Side-chain replacements in a nanobody against a BrnT family toxin

The target, a bacterial BrnT family toxin: MVYTKNKSFSFEWDNLKSEKNLKKHGVSFELAMTVFDDPWAWITTDEKHSTVTEVREWIVGLSDNGVLVVVFTKRLHGKVYRIISARAASRRERRIYEDFKKLSF

The starting nanobody: EVKLVESGGGLVQPGGSLRLSCAASGFTGDFQRAGWYRQTPGKQRDLVADINILGQIRYGDSVKGRFTISRDNTKNTVYLQMNSLKPEDTAVYYCARIDNIGPTPLAYWGQGTQVTVSS

Here is the predicted structure of the unmutated complex.
């Protein structure tokens, strides 16, 4: 199978948040970006932490090092993805990811 | 009610082209994954092409380079452009879509459209 990388958007983040996230969760935002190359990833809106002017979303997918949950928001009409936080997926979240992968028809 | 309606199938000579459409109605959100599968009698459905919510595309090995999947968000429609058709491409082509997320994601299927490639 052949996968085509999405080149329609770029990434940004706050460097201090990236450093704190690495210390707290052991996940760099550089690693988190690689989840967006996973064709099996799934995305949902984080309604609890979204505002009227900033919709936050989760992506759950396989990174270069394990399945992650990455919280992000879209900027500039979807041309820029701002990474807000990233962590390893829980056991339940990994199970949902694997079940979703099996529904790939 | 939600439904997927395929169109664009038919009879074509080897080397010809067809464009399949999958129109979605009744869905309240964007898809997580949508695409095309095909099936011949007595065989399992095979991936032809799919596209995910990030725009990443997969093709089955036997169709890459000849088929192109695309989407039109304004019409809630996914397309399959099929070029350089071969007799081996003869099958029923099904549109499929996954919209929901969570512990019990569900796939939706269209009714299928026949593509026949013969001299």
């Amino acid at each position: 199978m052949v996968y085509t990388k999405n080149k329609s958007f770029s990434f940004e983040w706050d460097n201090l948040k990236s450093e704190k996230n690495l210390k707290k969760h052991g996940v760099s935002f550089e690693l988190a970006m690689t989840v967006f190359d996973d064709p099996w990833a799934w995305i949902t809106t984080d309604e609890k932490h979204s505002t009227v002017t900033e919709v936050r979303e989760w992506i759950v997918g396989l990174s270069d090092n394990g399945v992650l949950v990455v919280v992000f928001t879209k900027r500039l009409h979807g041309k820029v993805y701002r990474i807000i936080s990233a962590r390893a997926a829980s056991r339940r979240e990994r199970r949902i990811y694997e079940d979703f992968k099996k529904l790939s028809f | 009610e939600v439904k997927l309606v395929e169109s664009g199938g038919g009879l074509v000579q080897p080397g010809g082209s067809l464009r399949l459409s999958c129109a979605a109605s009744g869905f309240t959100g964007d898809f997580q994954r949508a695409g095309w599968y095909r099936q011949t009698p007595g065989k399992q459905r095979d991936l032809v092409a799919d596209i995910n919510i990030l725009g990443q595309i997969r093709y089955g090995d036997s169709v890459k380079g000849r088929f192109t999947i695309s989407r039109d968000n304004t019409k809630n429609t996914v397309y399959l452009q099929m070029n350089s058709l071969k007799p081996e491409d003869t099958a029923v082509y099904y549109c499929a879509r996954i919209d929901n997320i969570g512990p019990t994601p569900l796939a939706y299927w269209g009714q299928g459209t026949q593509v026949t490639v013969s001299s």

The site has two main parts. Target residues F36 to I43 run from a helix through a loop into a strand, offering backbone groups and hydrophobic side chains to the binder's CDR1 and CDR2 loops. Near the target's C terminus, F100, L103 and F105 form a greasy patch that meets CDR3 and the framework. Numbering is sequential along each chain and follows no antibody scheme. All structures and binding effects here are computed, so read them as predictions.

The first mutant changes I to F at position 98 in CDR3, where isoleucine rests against the target's F100, L103 and F105. Its affinity is estimated to be lower than that of the starting design. No reliable bound arrangement emerges, so it is only a guess that the rigid ring fits poorly in this version of the loop.

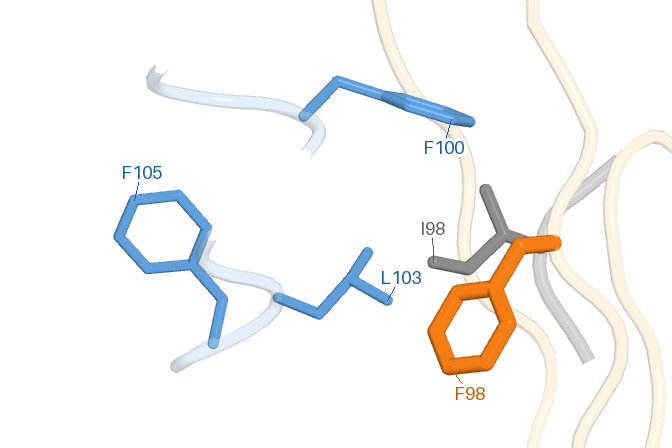
I to F at position 98, with the old side chain in gray, the new one in orange, and target residues F100, L103 and F105 in blue. The close-ups each come from a single predicted structure, whose polar contacts are dashed; the text goes by what most predictions agree on, which may be fewer bonds.

Next comes N to V at position 100, a CDR3 asparagine with no consistent target contact. Where this replacement is made, predicted affinity climbs. Valine settles against the target's W42 and F100, probably because a small hydrophobic side chain covers those rings better than a polar amide does. It is carried forward.

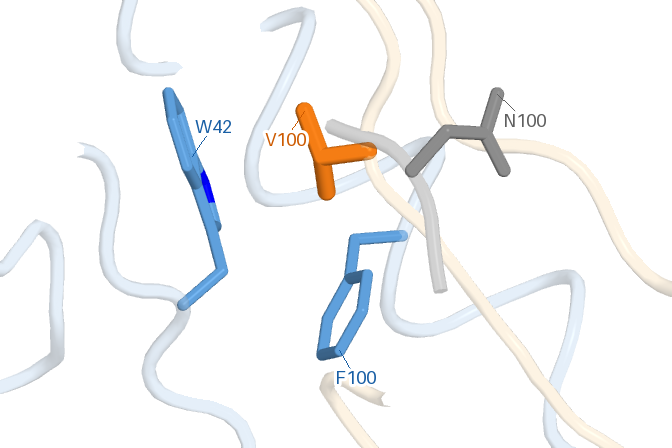
N to V at position 100, with target residues W42 and F100.

On that background comes I to H at position 98, where isoleucine now meets the target's F100, L103 and S104. The modeled complex seems more loosely bound than the best design so far. Histidine keeps those neighbors and adds a hydrogen bond to the target's L103 backbone, which may not repay the cost of burying a polar ring.

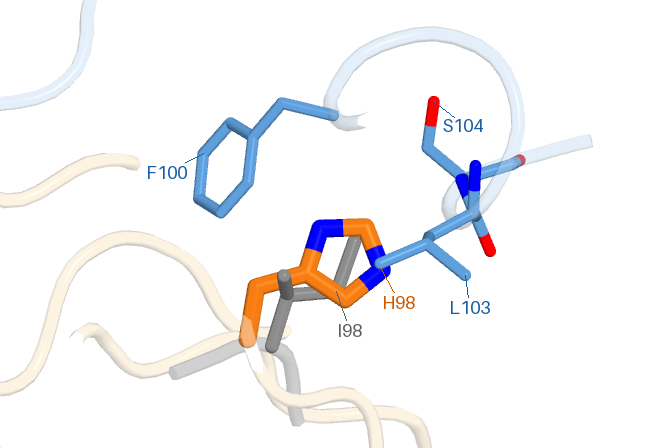
I to H at position 98, with target residues F100, L103 and S104.

In CDR2, the binder's I53 leans on the target's I43. Were the binder to take on I to Y at position 53, the expected result would be a large loss of binding. The mutant cannot be placed with confidence, perhaps because the space beside the target's strand is too tight for tyrosine.

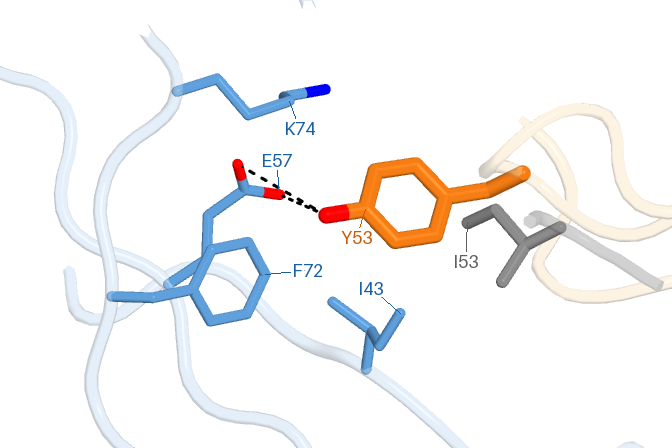
I to Y at position 53, with target residues I43, E57, F72 and K74.

One mutant combines L to K at position 54 with P to Y at position 103. The CDR2 leucine lies against the target's F36 and I43, while the CDR3 proline grazes its R92 and I96. Relative to the best design so far, predicted affinity decreases. The binder shifts, with lysine hydrogen bonding to the target backbone at F36 and D38, and tyrosine meeting the target's W42. Losing leucine's hydrophobic contact may outweigh these gains, though neither replacement is tested alone.

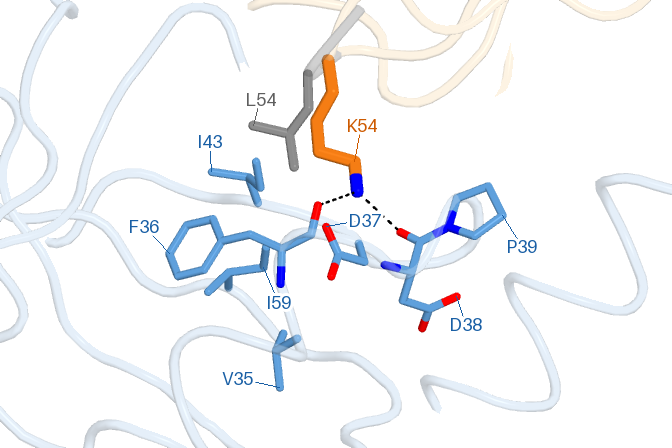
L to K at position 54, with target residues including F36, D38 and I43.

Another pairs R to S at position 33 with A to S at position 107. The CDR1 arginine hydrogen bonds to the target's P39 backbone and lies along its W40, and the CDR3 alanine just brushes its L103. This mutant's affinity is estimated to be far below that of the best design so far. It has no dependable modeled position. Both replacements reduce nonpolar surface, but their effects cannot be separated here.

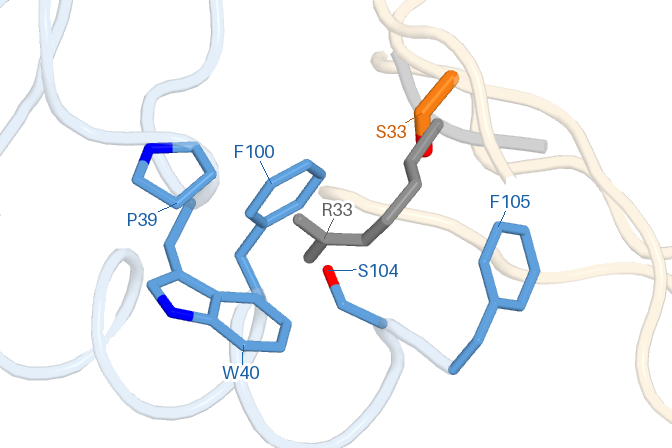
R to S at position 33, with target residues including P39 and W40.

Now I to L at position 53 joins P to K at position 105. The isoleucine touches the target's I43, and the CDR3 proline sits against its D99, F100 and L103. With these replacements, predicted affinity falls steeply, and the binder's placement becomes uncertain. Leucine's different branching could be responsible, as could trading a compact ring for a long, charged chain.

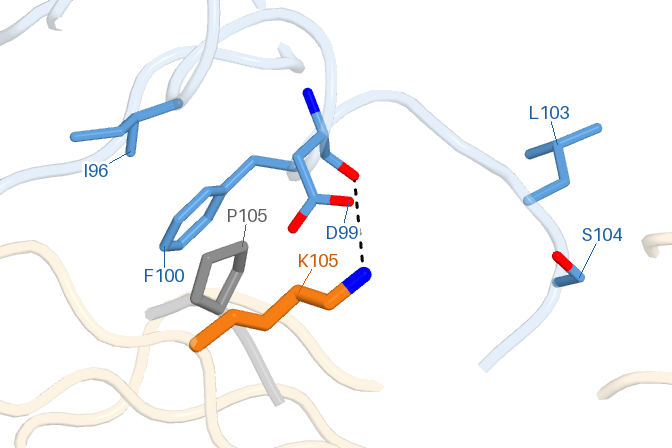
P to K at position 105, with target residues including D99, F100 and L103.

Within CDR2, L to Y at position 54 comes together with Q to H at position 56. Leucine contacts the target's F36 and I43, and glutamine hydrogen bonds to its backbone at F36 and D37. The modeled complex seems much more loosely bound. There are no trustworthy new contacts to inspect, but adding rings at both positions may crowd the loop.

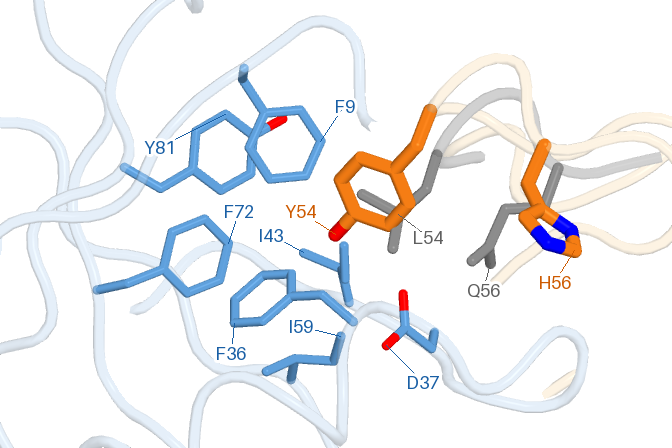
L to Y at position 54 and Q to H at position 56, with target residues including F36, D37 and I43.

The next mutant makes P to M at position 105, changing only the proline that faces the target's D99, F100 and L103. The expected result is a large loss of binding, with no clear bound arrangement. Methionine is hydrophobic, so greasiness alone seems insufficient here. Proline also restricts the backbone, which may help hold CDR3 in shape.

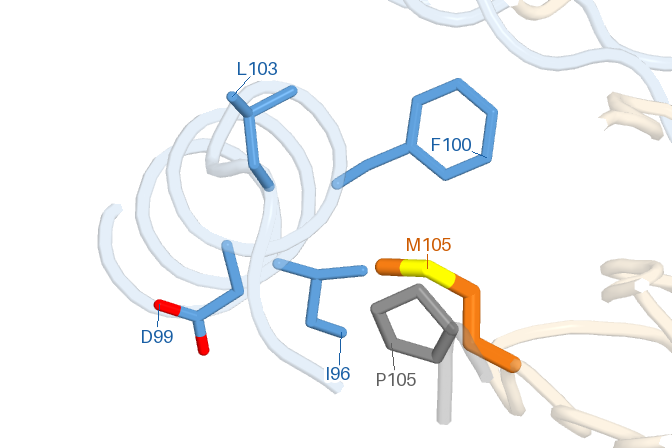
P to M at position 105, with target residues I96, D99, F100 and L103.

P to Y at position 105 offers that same stretch of target helix an aromatic ring. Relative to the best design so far, predicted affinity decreases. The mutant's placement is unresolved, leaving no contacts to explain why tyrosine costs less than methionine. Both results fit a preference for proline's compact, rigid shape.

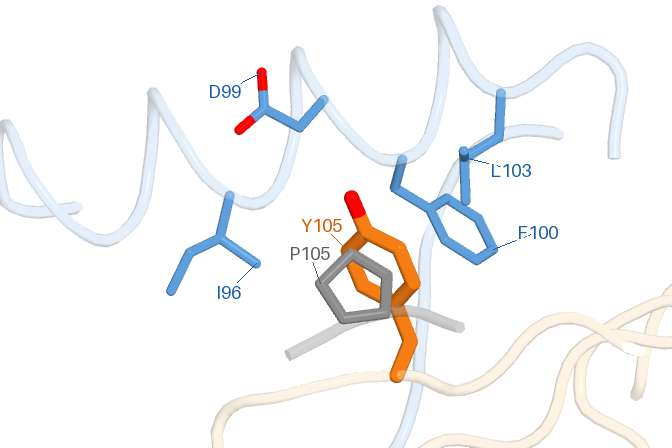
P to Y at position 105, with target residues I96, D99, F100 and L103.

The best design so far still differs from the start only by its V100. It now receives I to F at position 98, where isoleucine touches the target's F100, L103 and S104. This mutant's affinity is estimated to be far higher, and the replacement is kept. Phenylalanine lies against the target's L103 and S104, while the binder's P105 loses touch with that leucine, so the contacts alone do not explain the gain. Because the same replacement is unfavorable in the starting design, the binder's V100 may position CDR3 so that the ring fits.

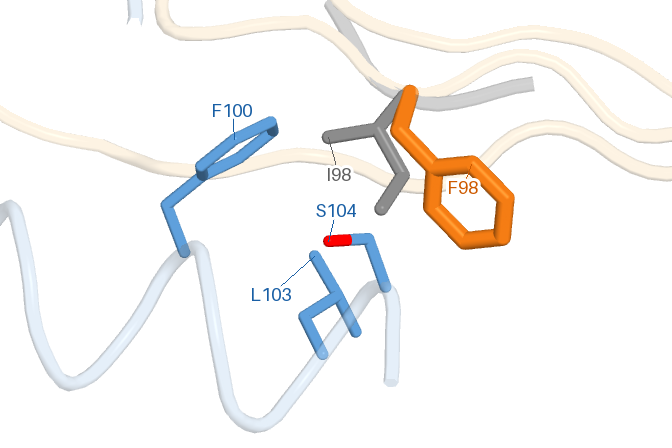
I to F at position 98, with target residues F100, L103 and S104.

From there, Q to N at position 32 is combined with P to L at position 103. The CDR1 glutamine contacts the target's W42 and F100 and hydrogen bonds to its I43 backbone, while the proline only skims its R92 and I96. Where these replacements are made, predicted affinity slips. Asparagine keeps glutamine's partners, and leucine reaches the target's W42 and I96. The contacts offer no clear cause, though a shorter amide or a looser CDR3 might matter.

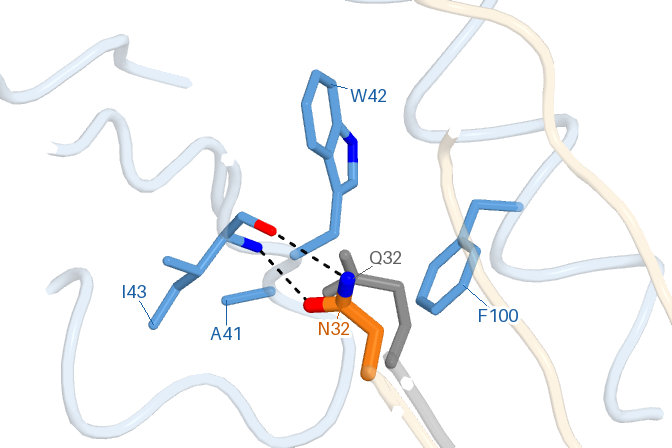
Q to N at position 32, with target residues A41, W42, I43 and F100.

R to S at position 33 is then made alone, replacing the arginine that engages the target's P39 backbone and W40. The modeled complex seems much more loosely bound, and its geometry is uncertain. Serine is therefore enough to cause a large predicted loss in this background, possibly because so small a side chain leaves a gap.

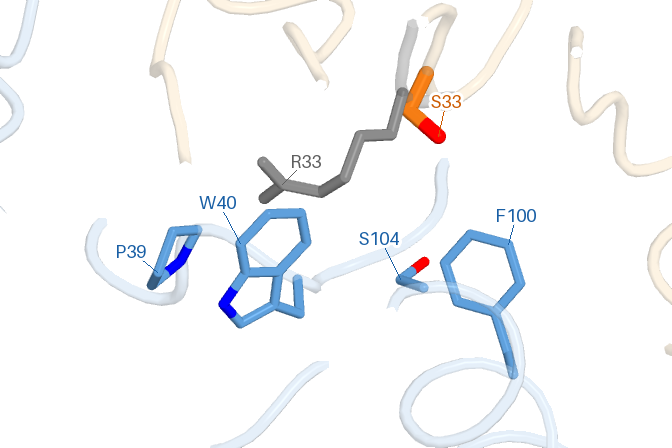
R to S at position 33, with target residues P39, W40, F100 and S104.

Another mutant pairs R to L at position 33 with Q to I at position 56. Both old side chains hydrogen bond to the target backbone, arginine at P39 and glutamine at F36 and D37, and arginine also touches the target's W40. The expected result is an improvement in binding, and both replacements are carried forward.

Leucine makes only glancing contact with the target's P39, F100 and S104, while isoleucine fits against its D37, D38 and P39. The binder's N52 gains a hydrogen bond to the target's D38 backbone, and the binder's N52 and R58 both close in on the target's P39. Leucine may fill space that serine cannot while CDR2 settles more snugly, but the credit belongs to the pair.

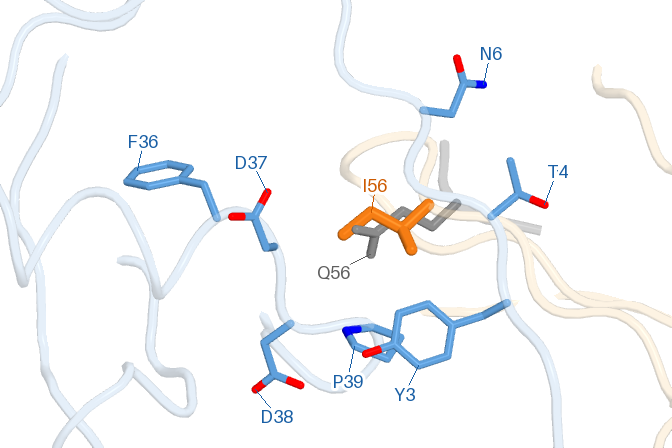
Q to I at position 56, with target residues including D37, D38 and P39.

Next, Q to N at position 32 accompanies F to L at position 98. Glutamine meets the target's W42, F100 and I43 backbone, and phenylalanine now covers its F100, L103 and S104. Relative to the best design so far, predicted affinity decreases. Both new residues keep those partners, and the binder's D61 even gains a hydrogen bond to the target's M1 backbone. The contacts do not account for the loss, although smaller side chains may fill the same spaces less well.

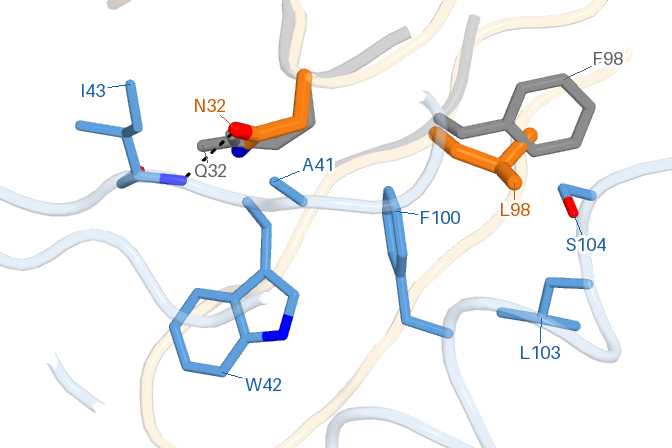
Q to N at position 32 and F to L at position 98, with target residues including W42, I43, F100 and L103.

Q to W at position 32 replaces that same glutamine, which lies against the target's W42 and F100 and bonds to its I43 backbone. This mutant's affinity is estimated to be far lower than that of the best design so far. No convincing complex emerges. Tryptophan is probably too bulky to fit there while reproducing the amide's hydrogen bond.

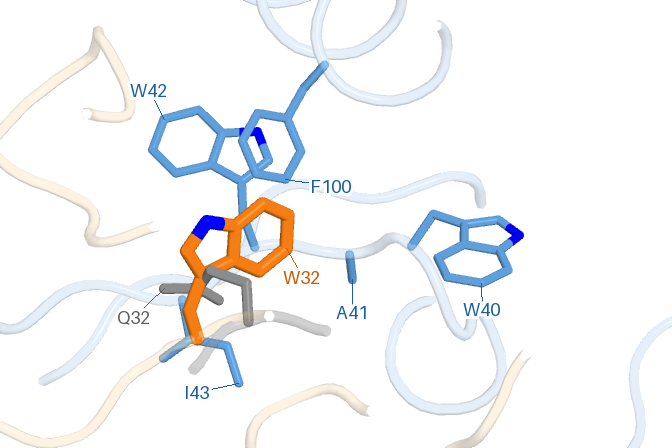
Q to W at position 32, with target residues including W42, I43 and F100.

The best design overall carries R to L at position 33, Q to I at position 56, I to F at position 98 and N to V at position 100. It is predicted to bind far better than the start, and its interface is modeled with confidence.

Its sequence: EVKLVESGGGLVQPGGSLRLSCAASGFTGDFQLAGWYRQTPGKQRDLVADINILGIIRYGDSVKGRFTISRDNTKNTVYLQMNSLKPEDTAVYYCARFDVIGPTPLAYWGQGTQVTVSS

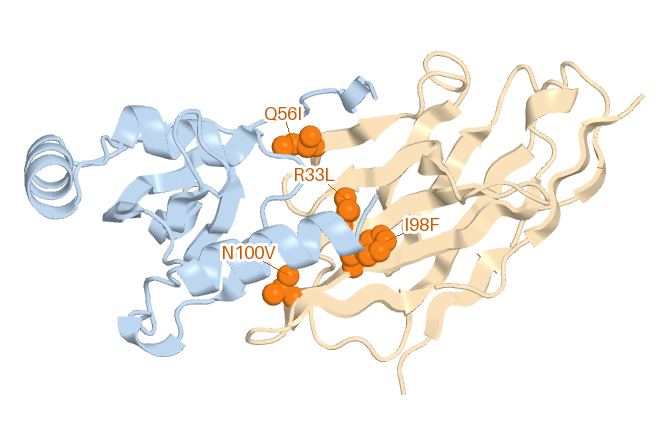
The whole final complex, with the target in pale blue, the binder in pale orange and the side chains that differ from the start as orange spheres.

Against this target, the predictions favor a well-fitted hydrophobic CDR3. That means valine at binder position 100 against the target's W42 and F100, proline at 105 against the target's helix, and phenylalanine at 98, provided the valine is present. The framework's Y37, R45 and W109 surround the target's F105, though no mutant tests them.

Along the target's F36 to I43 stretch, the predictions favor glutamine at binder position 32 to reach the backbone, with the untested N52 supplying further hydrogen bonds. Around these they favor branched aliphatic side chains: isoleucine at 53, leucine at 54, and leucine at 33 together with isoleucine at 56. They argue against large rings at 32 and 53, serine at 33, histidine at 98 and giving up proline at 105. Asparagine at 32 and lysine or tyrosine at 54 also look best avoided, although that evidence comes only from paired replacements.